Reshaping a minibinder for dephospho-CoA kinase

Dephospho-CoA kinase catalyzes the last step of coenzyme A biosynthesis. Here it is the target of a 63-residue minibinder.

Target sequence: MLLIGITGLAGSGKSTVAEYLRRRFGFEHLTLSDILIEEAIRRGLLNDRFNKNSEEVKLILSKLGNELRRKSGKNEIVALKMVEKIKKLNLERVCVDGFRSPEEVKVFKETFDNFFLILVDASKEIRFKRRKKLDPNLDLKELEEREKLDLENKGLKKVLDMADFKLDNNGSLEELYSQIEKLMNKLLEKT

Starting binder: MTASELAVRAETSATLLRYFEESGDTSEDDATEYRLLQALYRRILRAMREAAAESRRTGIPLP

Predicted complex (target, then binder):
């Protein structure tokens, strides 16, 4: 099995990389927050008709994640549950995003011999321009403040620093896809 | 956003508000998230009231 972790700041293009891996290389795409969604459904907090991108859903997933980490005493509990899920799926190619802490990355690196973490990188200017284009009502000052808190308080900077490879998404889609092709040729050759 | 979509979000937000209230967790992170959810719920309810008022004014049923 080839297992790829995808990390990067919001607006860097993580979803573009994941979709290209899925479409071009047959990867199954999983997100660590899927564990929290499944738990929320089991608790009756969400039904199958929710929009996972809505603000209220994001708030409950944050609260539920904090509750699970507090009650278990393990900052990596969501990653441990995802590892168990991946083992049961018996897939050849999986990519995972949504890493929030270095402990979660360590669980994957320690459990899977063929795991690689990829950083999708883009400048703040480009990332904020992309997000403003998708949501013109977006407050860029609030975004900058929220991003700073995520980097400082959630261990996200340490996750980014643990990447094995970097993809530069400051240019065209064609330039990004070319980098993905070269990286996949390298990683598939080693397996 | 349709009236149907607003109704689903209102129901979800109300369920989540009860979950926050019943958990008994007093952490600063939970308090902040609870206030954000309260503000969001009030915005959703206002949007629903405005859509209903517009429907009554125009005679056009809610989408």
């Amino acid at each position: 099995m080839l297992l790829i972790g995808i990390t990067g700041l919001a607006g860097s293009g993580k979803s573009t990389v994941a979709e290209y891996l899925r479409r071009r290389f047959g990867f199954e795409h999983l997100t660590l927050s899927d564990i929290l969604i499944e738990e929320a459904i089991r608790r009756g907090l969400l039904n199958d008709r929710f929009n996972k991108n809505s603000e209220e859903v994001k708030l409950i997933l944050s609260k539920l994640g904090n509750e699970l980490r507090r009650k278990s005493g393990k900052n990596e509990i969501v990653a441990l549950k995802m590892v168990e899920k991946i083992k049961k799926l018996n897939l050849e190619r999986v990519c995972v995003d949504g890493f929030r802490s270095p402990e979660e990355v360590k669980v994957f690196k320690e459990t899977f011999d063929n795991f690689f973490l990829i950083l999708v990188d883009a400048s703040k200017e480009i990332r904020f321009k992309r997000r403003k284009k998708l949501d013109p009502n977006l407050d860029l000052k609030e975004l900058e403040e929220r991003e700073k808190l995520d980097l400082e308080n959630k261990g996200l900077k340490k996750v980014l620093d643990m990447a094995d490879f970097k993809l530069d998404n400051n240019g065209s889609l064609e330039e990004l896809y070319s980098q993905i092709e070269k990286l996949m040729n390298k990683l598939l050759e080693k397996t | 956003m349709t009236a149907s979509e607003l109704a689903v979000r209102a129901e979800t937000s109300a369920t989540l508000l009860r979950y926050f209230e019943e958990s008994g967790d007093t952490s600063e992170d939970d308090a902040t998230e609870y206030r954000l959810l309260q503000a969001l719920y009030r915005r959703i309810l206002r949007a629903m009231r405005e859509a209903a008022a517009e429907s009554r004014r125009t005679g056009i049923p809610l989408p």

The site centers on a target helix running through Glu55, Glu56, Leu59, Ile60, Lys63 and Arg70, where greasy side chains sit among charged ones. The binder meets it with two helices, the first carrying Arg9, Leu16 and Tyr19, the second Glu33, Leu37 and Leu40. Nothing here was measured in a lab: all structures and binding effects are computed predictions.

1. Are Glu33Met and Leu37Ile tolerated together without loss of affinity? Result: No, predicted affinity falls. Both positions lie on the binder's second helix, where Glu33 hydrogen bonds to target Ser62 and joins Leu37 against target Leu59. The mutant has no reliable placement on the target. Methionine cannot replace that hydrogen bond well, and isoleucine branches closer to the backbone, so either could be responsible.

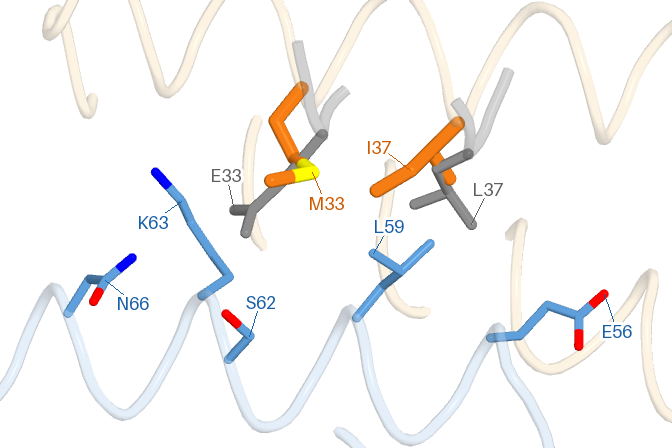
Glu33Met and Leu37Ile near target Glu56, Leu59 and Ser62, with old side chains in gray, new ones in orange and target residues in blue. These views use one predicted model apiece and draw its polar contacts as dashes; a bond that most other predictions lack is treated as absent in the text.

2. In which direction do Arg9His and Leu40His push binding? Result: Nowhere much; predicted binding stays put. Binder position 9 trades its salt bridge with target Glu56 for a hydrogen bond. His40 lies against target Glu55 and Glu56 as leucine did, and also hydrogen bonds to Glu56. Elsewhere, binder Ser27 reaches target Arg70. The gains may offset the lost charge pair, and neither mutation is kept.

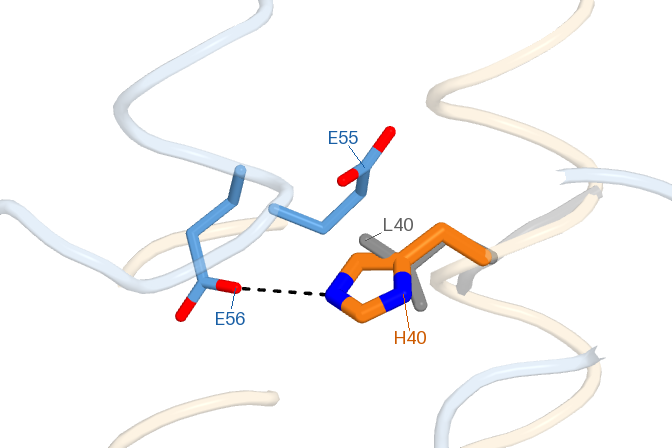
Leu40His beside target Glu55 and Glu56, with the earlier binder overlaid on the new pose.

3. Should we worry about what Thr15Val and Asp29Glu do to binding? Result: No, they are predicted to enhance it. On the first helix, Thr15 only grazes the target, whereas the greasier valine settles against target Leu45. On the second, glutamate reaches one carbon farther than aspartate, hydrogen bonding to target Asn66 and forming a salt bridge with Lys154. Both plausibly help, although binder Tyr19 loses its hydrogen bond to target Arg43. This becomes the best design so far.

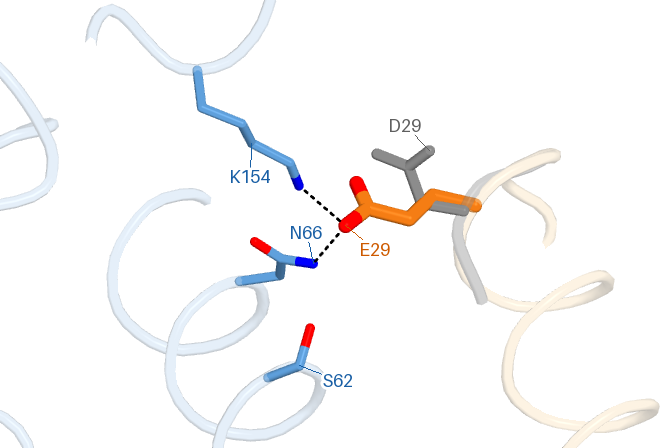
Asp29Glu with target Ser62, Asn66 and Lys154.

4. With Val8Asn, Arg9Ala, Glu33Leu and Leu40Val, does the binder become less sticky? Result: Yes, much less sticky in the prediction. The original residues touch target Arg49, Glu56, Ser62 and Glu55, respectively, so both binder helices are disturbed at once. No trustworthy complex emerges to show which change matters, though this is another setback involving a hydrophobic replacement for Glu33.

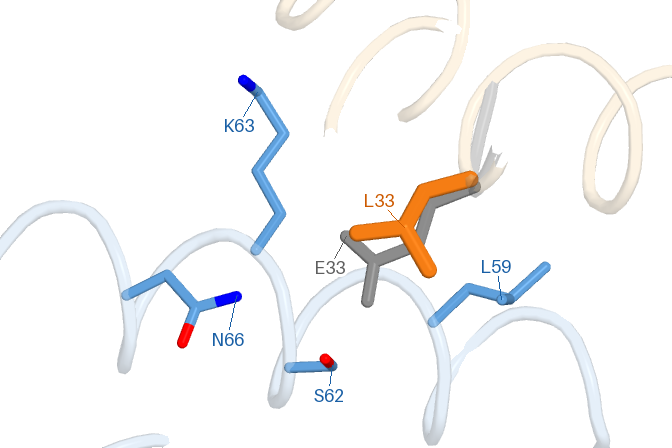
Glu33Leu near target Leu59 and Ser62, with the mutant overlaid on the earlier pose.

5. Should a binder with Arg9Leu, Ser13Asn, Leu40Val and Arg43Leu be a priority to make? Result: No, predicted binding drops sharply. Binder Arg9 and Arg43 pair with target Glu56 and Glu55, Leu40 rests against both glutamates, and Ser13 just brushes Glu56. Putting leucines in place of both arginines may suit this acidic patch poorly, but the mutant's position is too uncertain to confirm that.

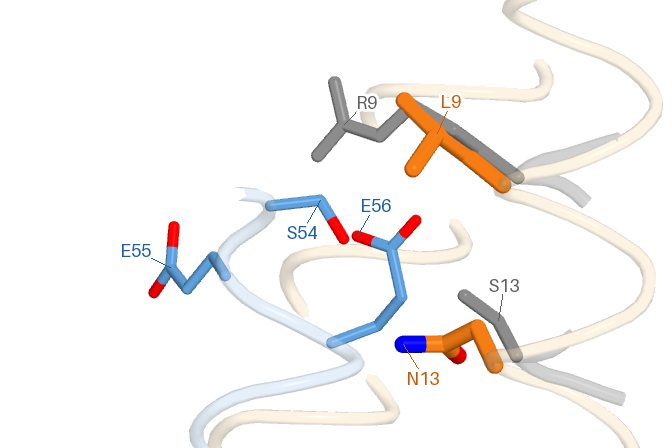
Arg9Leu and Ser13Asn near target Ser54, Glu55 and Glu56, with the mutant overlaid on the earlier pose.

6. How does a mutant with Arg9Lys, Glu11Arg, Val15Thr and Leu16Val compare with the best design so far? Result: Its predicted affinity falls far short. All four sit on the first helix. Lys9 retains a positive charge, but Arg11 reverses the charge that paired with target Arg49. The other two alter hydrophobic contacts with target Leu45 and Ile60. Repulsion is a reasonable suspect, though the model cannot dock this mutant convincingly.

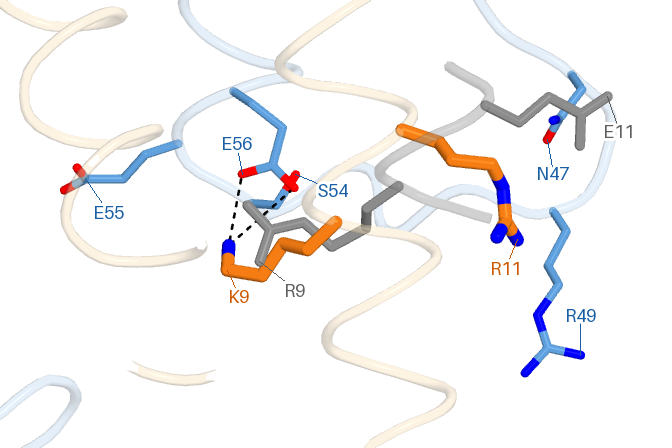
Arg9Lys and Glu11Arg with target Asn47, Arg49 and Glu56.

7. Is Leu40Ala tolerated without loss of affinity? Result: No, a great deal of predicted affinity is lost. Binder Leu40 leans on target Glu55 and Glu56, while alanine makes no lasting contact. New contacts from binder Phe20 to target Ile60 and from Leu37 to Glu56 do not compensate. Glutamates have carbon stems beneath their charged tips, and a lone methyl group seems too short to cover them.

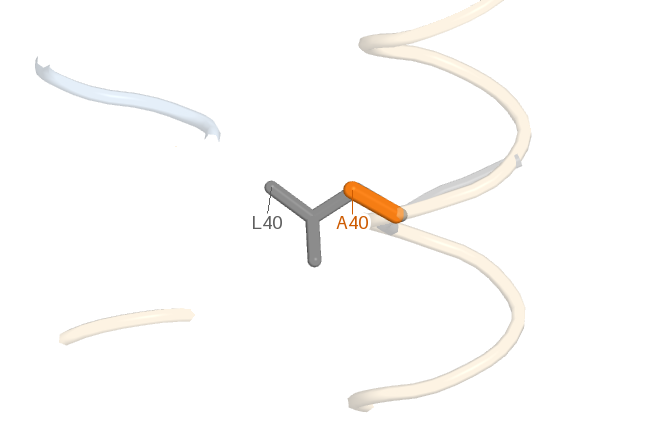
Leu40Ala, with the earlier binder overlaid on the new pose.

8. Which way does Leu40Val move binding? Result: Upward, according to the model. Valine keeps the contacts with target Glu55 and Glu56. Across the interface, binder Leu16 now meets target Leu45, while Tyr19 touches Leu64 and regains its hydrogen bond to target Arg43. A compact side chain that still reaches the glutamates may let the whole binder seat better. Valine is carried forward, and it seems unlikely to have caused the losses in mutants 4 and 5 by itself.

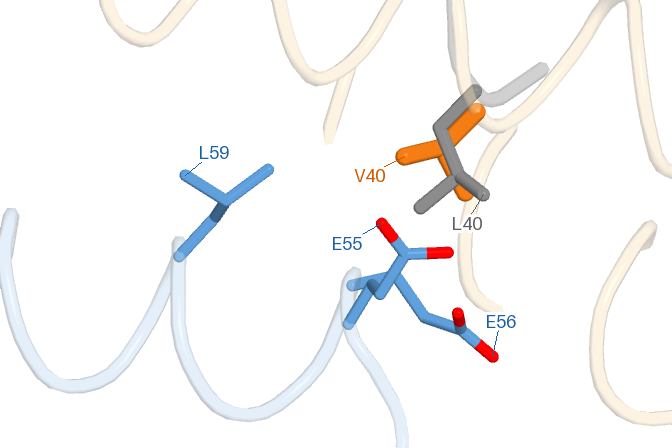
Leu40Val with target Glu55, Glu56 and Leu59.

9. Are Val8Asn, Glu11Gln, Leu16Gly and Ala39Gly cause for concern? Result: No, together they should strengthen predicted binding. Binder Asn8 stays against target Arg49, as valine did, and adds hydrogen bonds to its backbone and to Asn47. The rest looks unpromising: Gln11 gives up the Arg49 salt bridge, Gly16 sheds most of leucine's contacts, Gly39 only skims target Glu142, and Tyr19 loses touch with target Arg43 and Ile60. Asn8 offers the likeliest explanation, but it is not isolated. All four are kept.

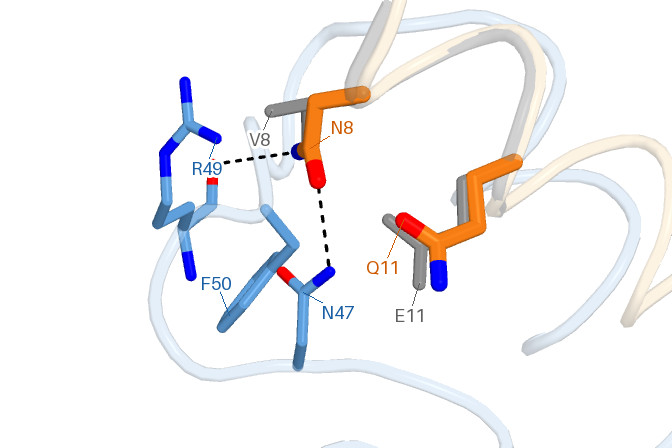
Val8Asn and Glu11Gln near target Asn47, Arg49 and Phe50, with the earlier binder overlaid on the new pose.

10. Does Tyr19Asp make the binder less sticky? Result: Yes, predicted binding is far weaker. Tyr19, on the first helix, lays its ring against target Leu45, Lys63 and Leu64 and hydrogen bonds to Glu67. The mutant finds no dependable binding position. Aspartate probably leaves that greasy surface uncovered while bringing a negative charge near Glu67.

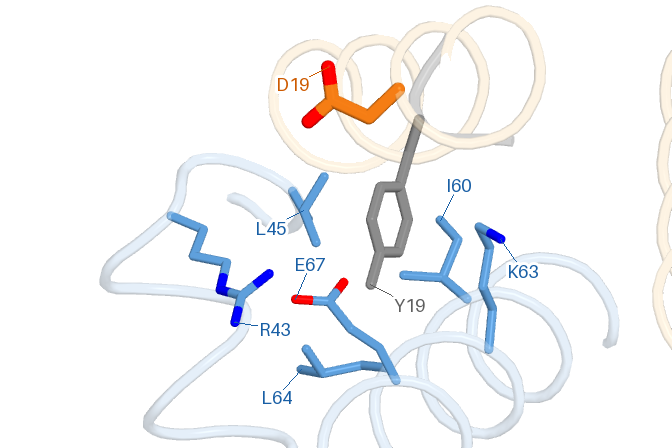
Tyr19Asp among target Leu45, Lys63, Leu64 and Glu67, with the mutant overlaid on the earlier pose.

11. Does Arg9Ala deserve priority when choosing binders to make? Result: Not particularly; predicted binding is essentially unchanged. Binder Arg9 forms salt bridges with target Glu56 and Asp135, whereas alanine scarcely reaches Glu56. Charge pairs exposed to water often contribute little, which could explain why both this and the earlier histidine mutant hold up. Arg9 stays.

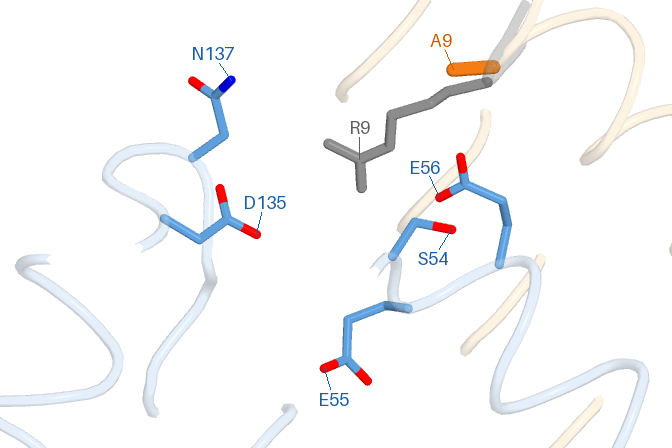
Arg9Ala with target Glu56, Asp135 and Asn137.

12. How does the Met1Thr and Phe20Met mutant measure up to the best design so far? Result: It matches it closely in predicted affinity. At the binder's tip, threonine drops faint contacts with target Asp135 and Asn137. Flexible Met20 keeps phenylalanine's contact with target Lys63 and adds Leu59, but binder Ser23 loses its hydrogen bond to Lys63. The trade appears even, and neither mutation is adopted.

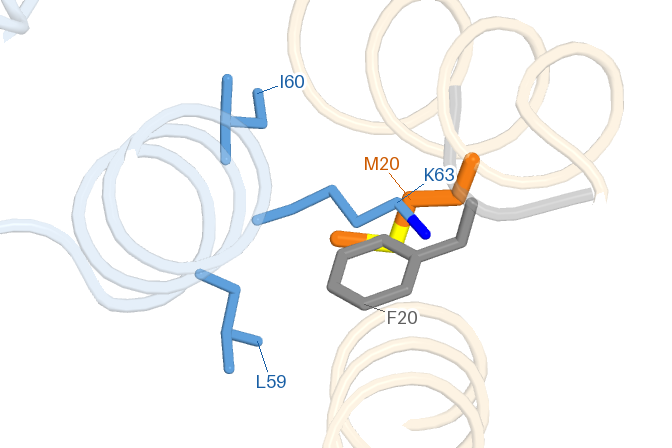
Phe20Met with target Leu59, Ile60 and Lys63.

13. Can the binder take Glu28Pro and Ile44Thr without losing affinity? Result: Yes, and predicted affinity even improves. Position 28 has no persistent target contact before or after, and position 44 merely swaps a glancing touch on target Glu56 for one on Asn137. The contacts do not explain the gain, though proline might steady the start of the second helix. Both mutations are carried forward.

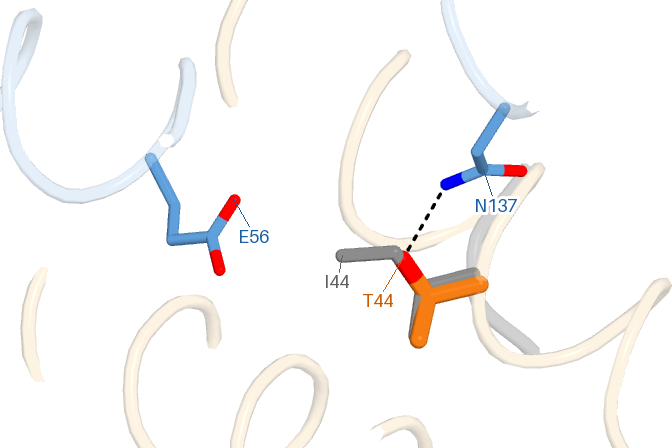
Ile44Thr with target Glu56 and Asn137.

14. Where do Arg9Phe, Glu29Gly, Leu36Lys and Gly39Phe send binding? Result: Downward, by prediction. Phe9 still touches target Glu56 but forms no salt bridges, and Phe39 finds no stable partner. Gly29 abandons target Asn66, Leu149 and Lys154. Lys36 keeps leucine's contact with target Leu59 but puts a positive charge near Arg146. Binder Glu33 and Arg35 also lose salt bridges to target Lys154 and Glu145. Since position 9 tolerates alanine, the second helix is the likelier source of trouble.

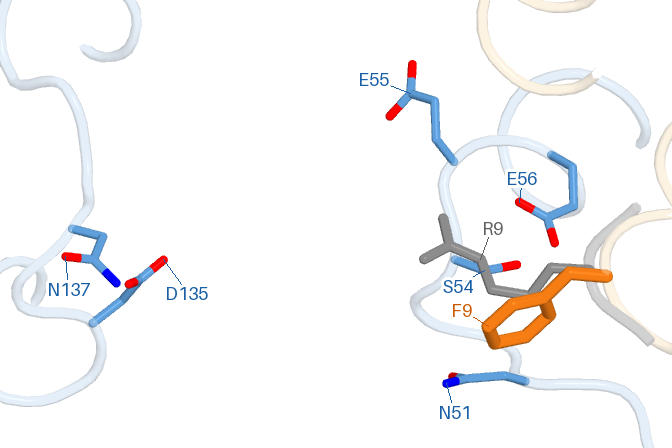
Arg9Phe with target Glu55, Glu56 and Asp135.

15. Should we be wary of Glu22Ala and Asp30Thr? Result: No, they seem to leave predicted binding alone. Binder position 22 stays clear of the target either way. Thr30 remains against target Lys63 without aspartate's salt bridge, and binder Phe20 picks up target Leu59. Lys63 has other binder partners, which may soften the loss. Neither mutation is retained.

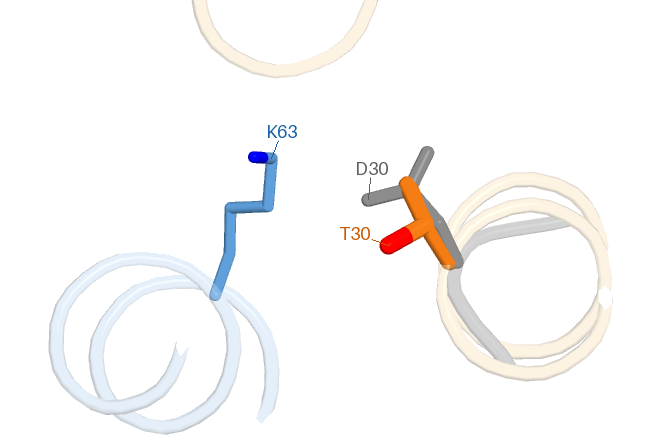
Asp30Thr beside target Lys63.

The best design overall is mutant 13, predicted to bind far better than the starting binder, with a confidently modelled interface. It carries Val8Asn, Glu11Gln, Thr15Val, Leu16Gly, Glu28Pro, Asp29Glu, Ala39Gly, Leu40Val and Ile44Thr.

Final binder: MTASELANRAQTSAVGLRYFEESGDTSPEDATEYRLLQGVYRRTLRAMREAAAESRRTGIPLP

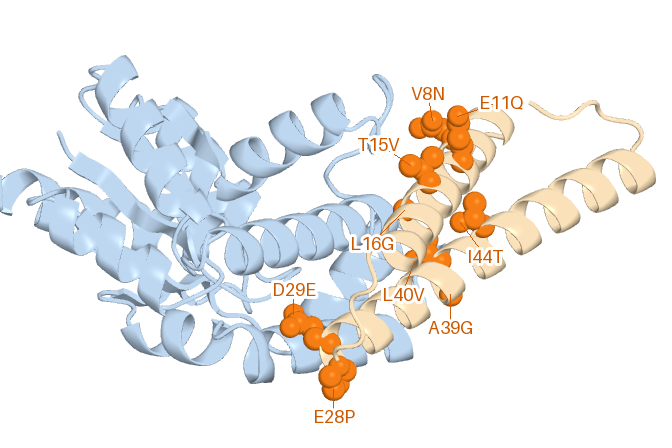
The final complex, with the target in pale blue, the binder in pale orange and side chains that differ from the start as orange spheres.

So what does this target want? The predictions most clearly favor keeping tyrosine at binder position 19, covering target Leu45, Lys63 and Leu64 while reaching Glu67, and placing a compact valine at position 40 against target Glu56.

With less certainty, because these changes come in groups, they favor asparagine at 8 for the target's Asn47 and Arg49 loop, and valine at 15 for Leu45. Along the second helix, they favor glutamates at 29 and 33 facing target Asn66, Ser62 and Lys154, and leucines at 36 and 37 over Leu59. Binder positions 9, 20, 22 and 30 look more forgiving, so not every salt bridge needs preserving.

The predictions argue against aspartate at 19 and alanine at 40. More tentatively, they discourage hydrophobic replacements for Glu33, stripping the side chain from 29, and positive charges at 11 or 36, near target Arg49 and Arg146.